The target is a LuxR-type helix-turn-helix domain from an actinomycete protein. Its site is a mostly helical surface, with adjoining loops, that is contacted by a 94-residue minibinder.

Target sequence: MAESLSPREAEALSLVARGLTNAEIGRSLFIGETTVKTHLLRVFGKLGVSDRTAAVTTAMDRGLLNR

Starting binder: QSKYRRVELDLGKAFKKNGLDIDDVNKLIKRIKNGGDDTSYSPKEIKLFERIEEVIKKELSEKGVPVPDKVMDAISEQLFEKGEPNVVIEVPEQ

This is the structural model for those sequences.
Amino acid sequence: MAESLSPREAEALSLVARGLTNAEIGRSLFIGETTVKTHLLRVFGKLGVSDRTAAVTTAMDRGLLNR
Amino acid sequence: QSKYRRVELDLGKAFKKNGLDIDDVNKLIKRIKNGGDDTSYSPKEIKLFERIEEVIKKELSEKGVPVPDKVMDAISEQLFEKGEPNVVIEVPEQ
Repeated sequence: MAESLSPREAEALSLVARGLTNAEIGRSLFIGETTVKTHLLRVFGKLGVSDRTAAVTTAMDRGLLNR
Repeated sequence: QSKYRRVELDLGKAFKKNGLDIDDVNKLIKRIKNGGDDTSYSPKEIKLFERIEEVIKKELSEKGVPVPDKVMDAISEQLFEKGEPNVVIEVPEQ
């Protein structure tokens, strides 16, 4: 349940949910934009979704994110 | 002071050894690097990405290297951002 997303993955996804771009997330987490994309791609695989919008929706439905 | 050791990975060779299609790997690397925030990935692309990470973790395990997020981030930067399949990382010597 809670172990499906790593701390980094959850951080990245929560920032997506707040409306940040991958570039903004990279600056916030002090990692490259492409590295953000790989974190999100891991999330897509873990949640069985194809893109960032579906990832946010699915994570919220499963109680993995607050608002 | 040698508090860190360099670990070198030939990921191109590792991908081939593990049966990954190098053309598909290179296409996915390019898609990740050049894709926008709203890029949608197919099930095939997601499965390939998972295989790529499994191979990386296997290579690190064979060299006795733990795989915290910081190590994976360093590898992701070299492989996906710079397009360099020969990845060099530094890990603490214990």

All structures and outcomes here are computed, and binding has not been measured. The site has a hydrophobic patch (L41, F44), several threonines (T34, T35, T38) and basic residues (R8, K37, R42, R52). Each step mutates the binder and is compared with the parent sequence, the best design up to that point.

Step 1 introduces D38Y, I46F, F80Q and E81H. In the parent, D38 grazes target R52, I46 skirts the hydrophobic patch, F80 rests on target T38, and E81 hydrogen-bonds to target T34. Computed binding goes down sharply. Y38 and F46 make fuller contact, but Q80 shifts to target T34, H81 disengages, and binder Y41 and F49 each lose a contact. The added bulk may disturb the surrounding fit.

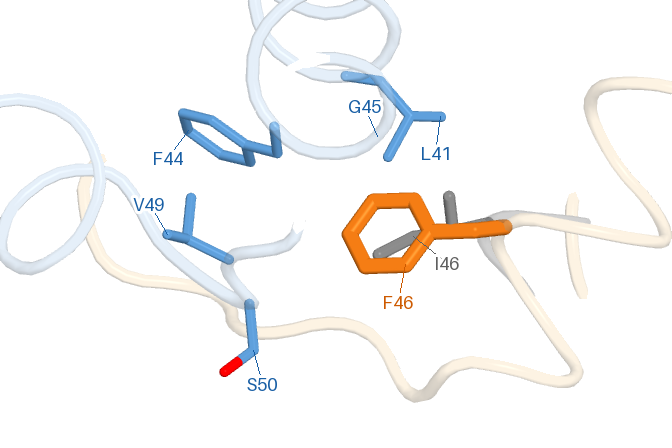
I46F beside target L41, F44, G45, V49 and S50, with the old side chain gray, the new one orange and target residues blue. Only one of the repeated predictions is pictured each time, with dashes for its possible hydrogen bonds; the text counts only contacts that most of the models share.

Step 2 combines D37W, S40N, Y41V and F49Q. D37 hydrogen-bonds to target N22 and forms a salt bridge with R52, while S40 lies near target S50. Y41 covers target L41 and F44, and F49 meets target T38, L41 and R42. The variant comes out far behind in the prediction. W37 moves to the hydrophobic patch, V41 and Q49 cover less surface, and two backbone bonds to target K37 vanish. Losing a polar anchor and two aromatic rings together probably unsettles the pose.

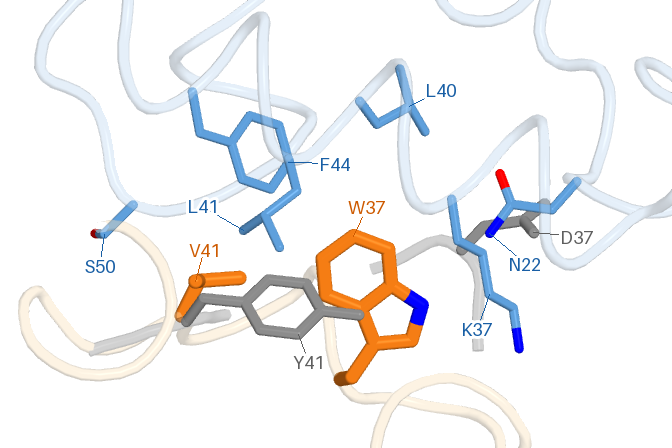
D37W and Y41V near target N22, K37, L41, F44 and S50, with the old binder laid onto the new pose.

Step 3 makes G35A and E53D. The backbone of loop residue G35 bonds to target K37, and E53, in helix 3, pairs with target R42. Computed binding goes up, and this variant becomes the parent sequence. Both interactions persist, while in helix 4, D73 gains target I31 and S76 hydrogen-bonds to target T35. Alanine may stiffen the loop, or the shorter acid may let the binder sit closer, but their effects cannot be separated.

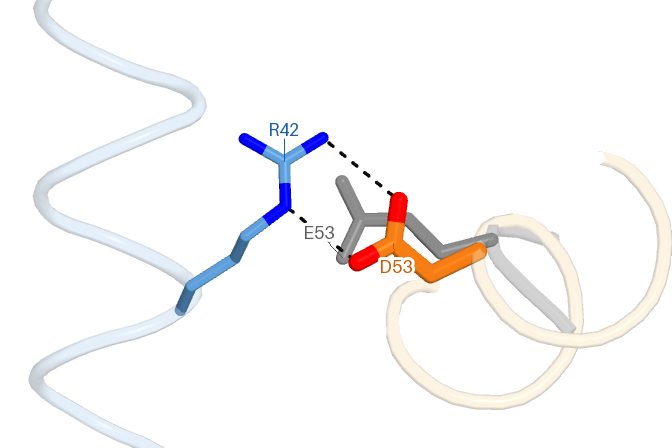
E53D beside target R42.

Step 4 tests Y41H and E50Q. Y41 lies on the hydrophobic patch and shares a backbone bond with target S50, whereas E50 only brushes target G45. The prediction is essentially unchanged, and the parent is kept. H41 preserves those contacts, although binder S40 loses its bond to target S50. A smaller aromatic ring appears sufficient here.

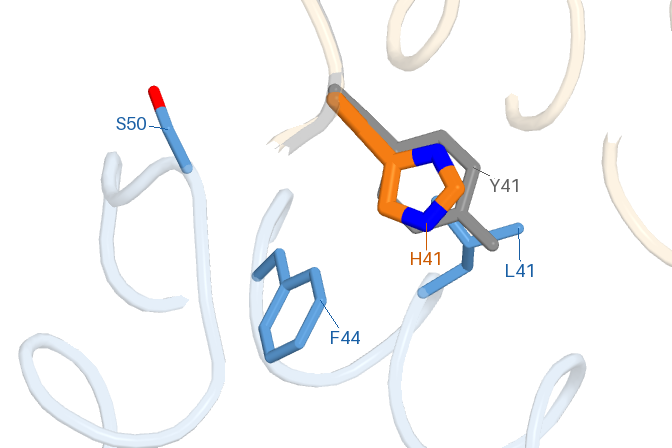
Y41H with target L41, F44 and S50.

Step 5 pairs A35V with E81F. A35 bonds to target K37 through its backbone, and E81 now makes hydrogen bonds to target E33 and T34. Computed binding holds level, so the parent stays. V35 retains the backbone bond, while F81 simply leans on target T34. The glutamate's bonds seem dispensable, perhaps because water serves equally well at this edge.

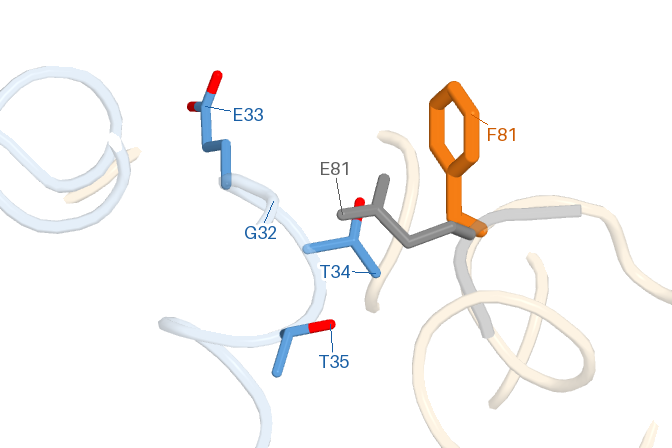
E81F near target G32, E33, T34 and T35.

Step 6 brings N26K, N34D, F80Y and E81A. N26 has no stable partner, N34 grazes target K37, F80 sits on target T38, and E81 bonds to target E33 and T34. The variant ties with the parent in the prediction and is set aside. K26 and D34 add no contacts, Y80 stays on target T38, and A81 touches T34. Keeping a ring at 80 may matter more than keeping a charge at 81.

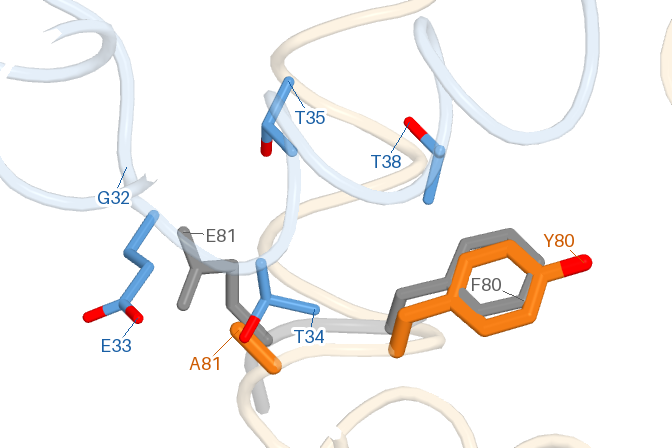
E81A and F80Y beside target G32, E33, T34, T35 and T38.

Step 7 applies S40K, E50Q, S76A and E81A. S40 hydrogen-bonds to target S50, S76 to target T35 and T38, and E81 to target E33 and T34, while E50 is peripheral. Computed binding hardly moves, and the parent remains. K40 lies along target S50 and D51, and the alanines stay against target T35 and T34. The lost hydrogen bonds apparently contribute little, unless the lysine compensates for them.

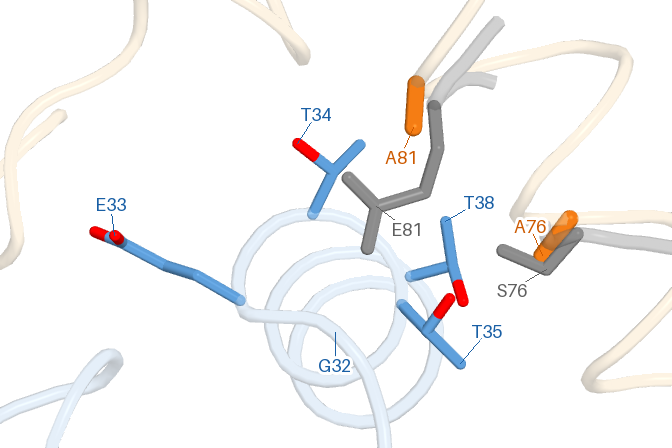
E81A and S76A beside target G32, E33, T34, T35 and T38.

Step 8 makes Y41F and D73N. Y41 covers the hydrophobic patch. D73 forms a salt bridge with target R8, hydrogen-bonds to H39 and touches I31 and T35. Computed binding goes down. F41 reproduces the tyrosine's contacts, but N73 loses target R8 and I31. The missing charge is the likelier cause, since an amide cannot form the salt bridge.

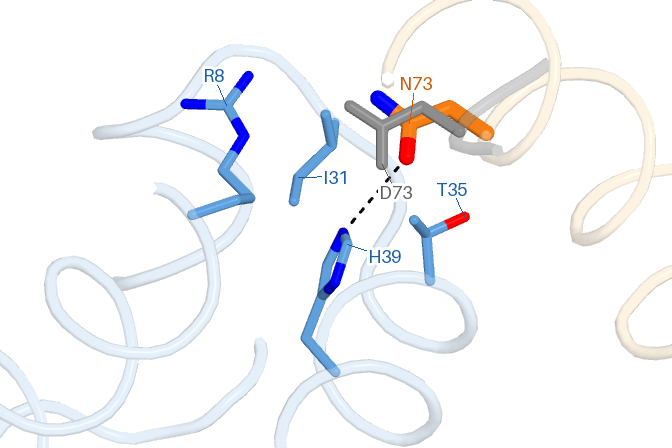
D73N among target R8, I31, T35 and H39.

Step 9 combines N34S, D37V, D69Q and E81T. N34 is marginal, D37 engages target T21, N22 and R52, D69 lies against target R8, and E81 bonds to target E33 and T34. The prediction puts this variant well behind. V37 keeps only a nonpolar contact with target R52. Q69 reaches target H39 and T81 bonds to T34, but binder D73 loses its salt bridge. Weakening two charged anchors plausibly explains the drop.

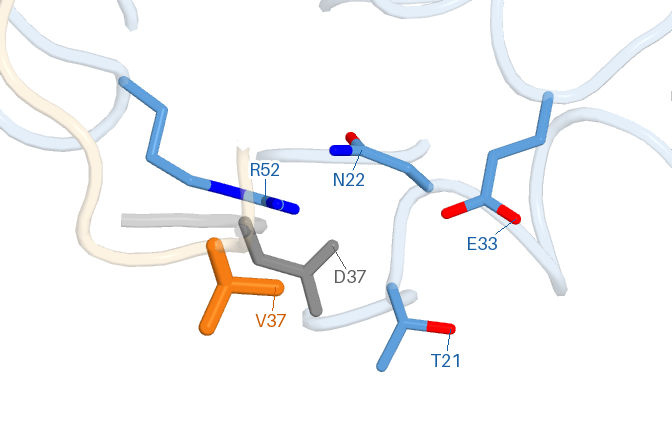
D37V near target T21, N22, E33 and R52.

Step 10 introduces N34H, Y41H, D53K and E81T. N34 brushes target K37, Y41 lies on the hydrophobic patch, D53 pairs with target R42, and E81 bonds to target E33 and T34. There is a large fall in computed binding. H34 disengages, H41 holds the patch, and T81 bonds to target T34. K53 puts a positive charge beside target R42. Because H41 was tolerated earlier, this repulsion is the leading suspect.

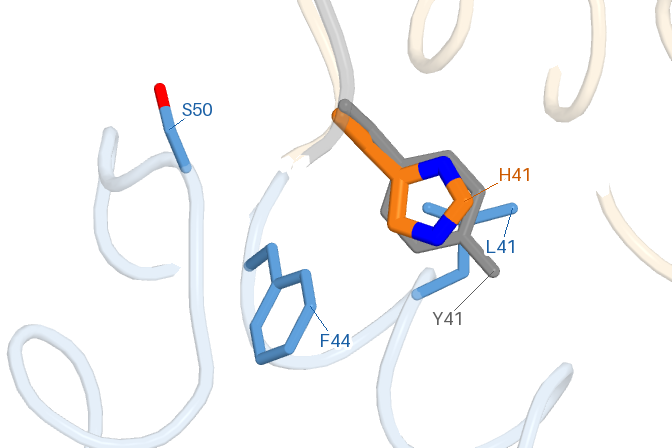
Y41H against target L41, F44 and S50.

Step 11 tests S40D and F80L. S40 hydrogen-bonds to target S50, and F80 rests on target T38. The pair comes out behind in the prediction. D40 sits close to the like charge of target D51, L80 moves from target T38 to T34, and binder S76 loses both threonine bonds. Repulsion in the loop or a looser helix 4 could each be responsible.

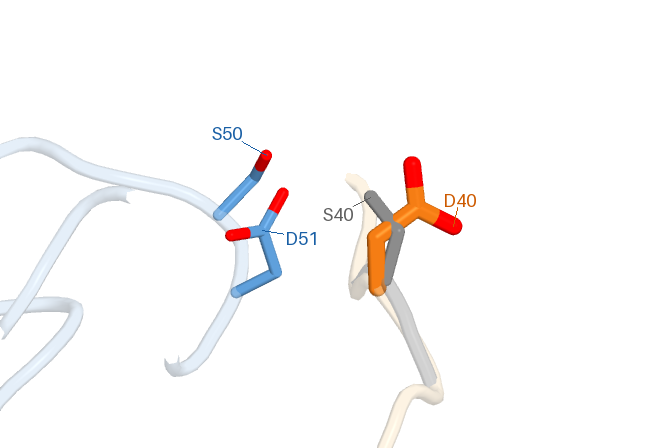
S40D beside target S50 and D51.

Step 12 makes K33Q and D73H. K33 bonds to target K37 through its backbone, and D73 contacts target R8, I31, T35 and H39. Computed binding declines. Q33 keeps the backbone bond, whereas H73 touches only target H39, and binder D69 also leaves target R8. This again suggests a need for aspartate at 73.

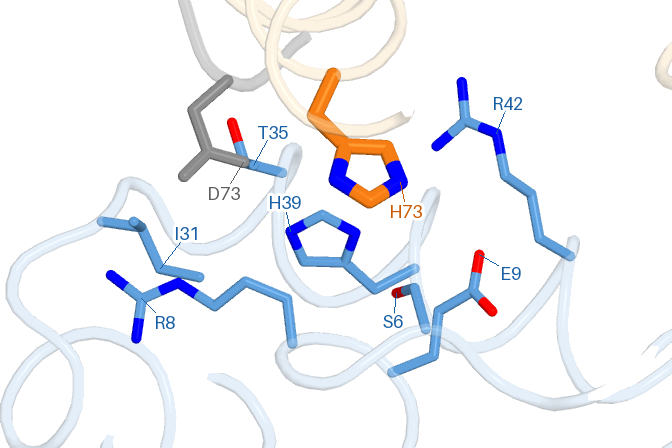
D73H with target R8, I31, T35, H39 and nearby residues.

Step 13 applies I46V, F49W, D69E and E81Y. I46 borders the hydrophobic patch, F49 spans target T38, L41 and R42, D69 meets target R8, and E81 bonds to target E33 and T34. The variant falls behind in the prediction. V46 touches target F44 and E69 bonds to S6, near the acidic E9. However, W49 loses target R42, Y81 disengages, and binder D73 loses its salt bridge. The larger ring at 49 may displace its neighbours.

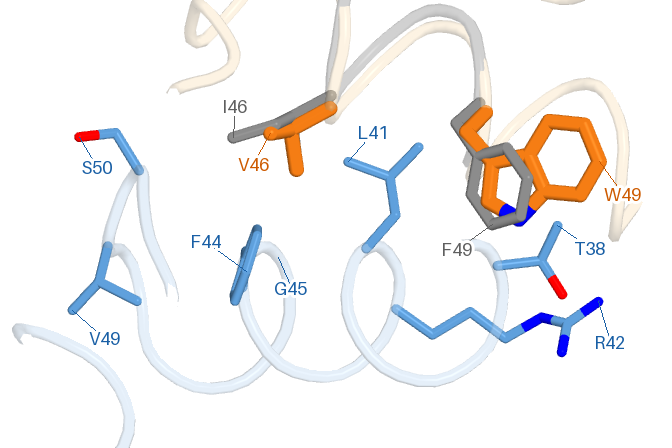
F49W and I46V near target T38, L41, R42, F44, G45, V49 and S50.

Step 14 combines I32A, D37E, Y41F and D73E. I32 lies against target K37 and L41, Y41 covers the patch, and D37 and D73 pair with target R52 and R8, respectively. Computed binding goes down. A32 keeps only its backbone bond, and F41 holds the patch. E37 loses the salt bridge and one bond to target N22, while E73 retains target R8 but leaves T35. Side-chain length probably matters alongside charge, though the lost isoleucine contacts may contribute.

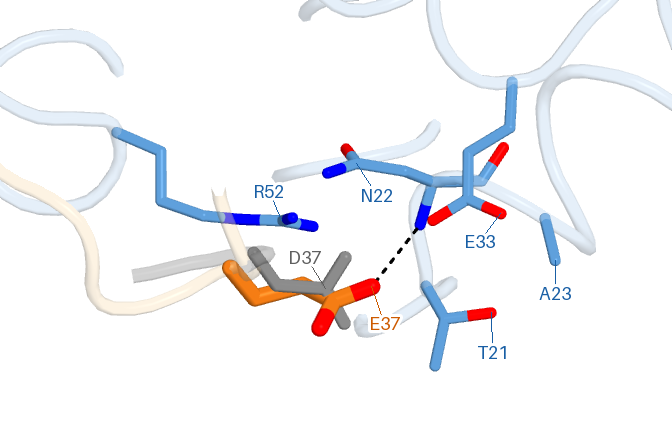
D37E near target T21, N22, A23, E33 and R52.

Step 15 brings Q1S, Y41W, K70D and E81A. Q1 and K70 have no lasting target contacts, Y41 covers the patch, and E81 bonds to target E33 and T34. This variant comes out ahead in the prediction and becomes the parent sequence. W41 keeps the tyrosine's partners, A81 touches target T34, and S1 and D70 remain unengaged. The contacts do not explain the gain. Tryptophan may bury more surface, or D70 may suit the basic site from a distance.

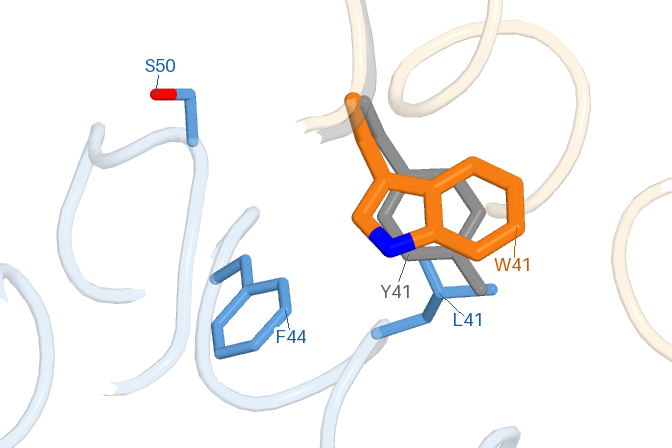
Y41W against target L41, F44 and S50.

Step 16 tests E50Q and D69E on this parent. E50 brushes target G45, and D69 rests against target R8. Computed binding is about the same, and neither mutation is kept. Q50 remains peripheral, while E69 adds a hydrogen bond to target S6 that is probably too exposed to help much.

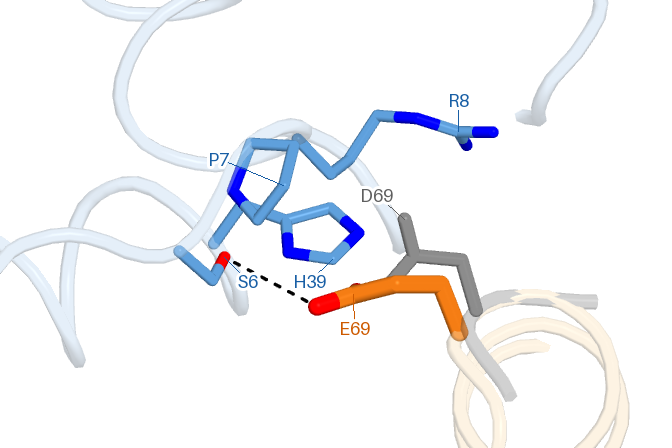
D69E beside target S6, P7, R8 and H39.

Step 17 pairs P66K with D69E. Loop residue P66 has no stable target partner, and D69 touches target R8. The prediction shows no real difference, so the parent stands. K66 stays unengaged. E69 bonds to target S6 and forms a salt bridge with R8, while binder D73 loses target I31. A second acid may add little to an arginine that is already paired.

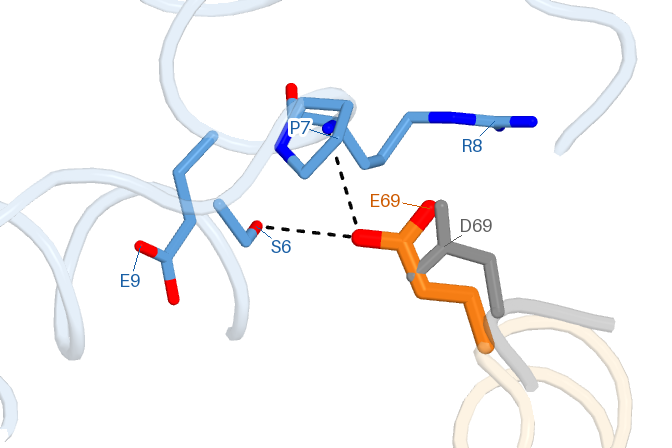
D69E near target S6, P7, R8 and E9.

The best design is that of step 15, carrying Q1S, G35A, Y41W, E53D, K70D and E81A. It comes out ahead of the starting binder in the prediction, and its interface is modelled with confidence.

Final binder: SSKYRRVELDLGKAFKKNGLDIDDVNKLIKRIKNAGDDTSWSPKEIKLFERIDEVIKKELSEKGVPVPDDVMDAISEQLFAKGEPNVVIEVPEQ

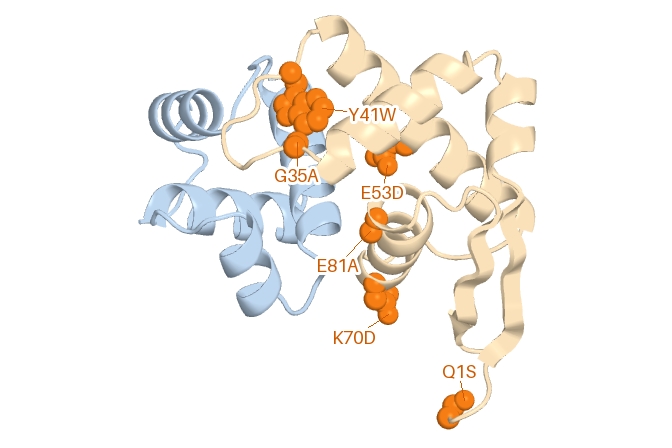
The final complex, with the target pale blue, the binder pale orange and side chains that differ from the start shown as orange spheres.

Because mutations were made in groups, the preferences at individual positions are inferences. The predictions favor three short acids on the binder: D37 at target N22 and R52, D53 at target R42, and D73 at target R8 and H39. They also favor an aromatic ring at binder 41 over target L41 and F44, with tryptophan in the best design. Binder F49 and a phenylalanine or tyrosine at 80 cover target T38, while I32 lies against target L41 and the backbone of 32, 33 and 35 holds target K37. Binder positions 50, 69, 76 and 81 tolerate some substitution, and extra hydrogen bonds there bring no clear predicted benefit.

The predictions disfavor neutralizing or lengthening D37 and D73, replacing F49, and removing the ring at 80. They also argue against like charges facing each other, whether lysine at binder 53 beside target R42 or aspartate at binder 40 beside target D51.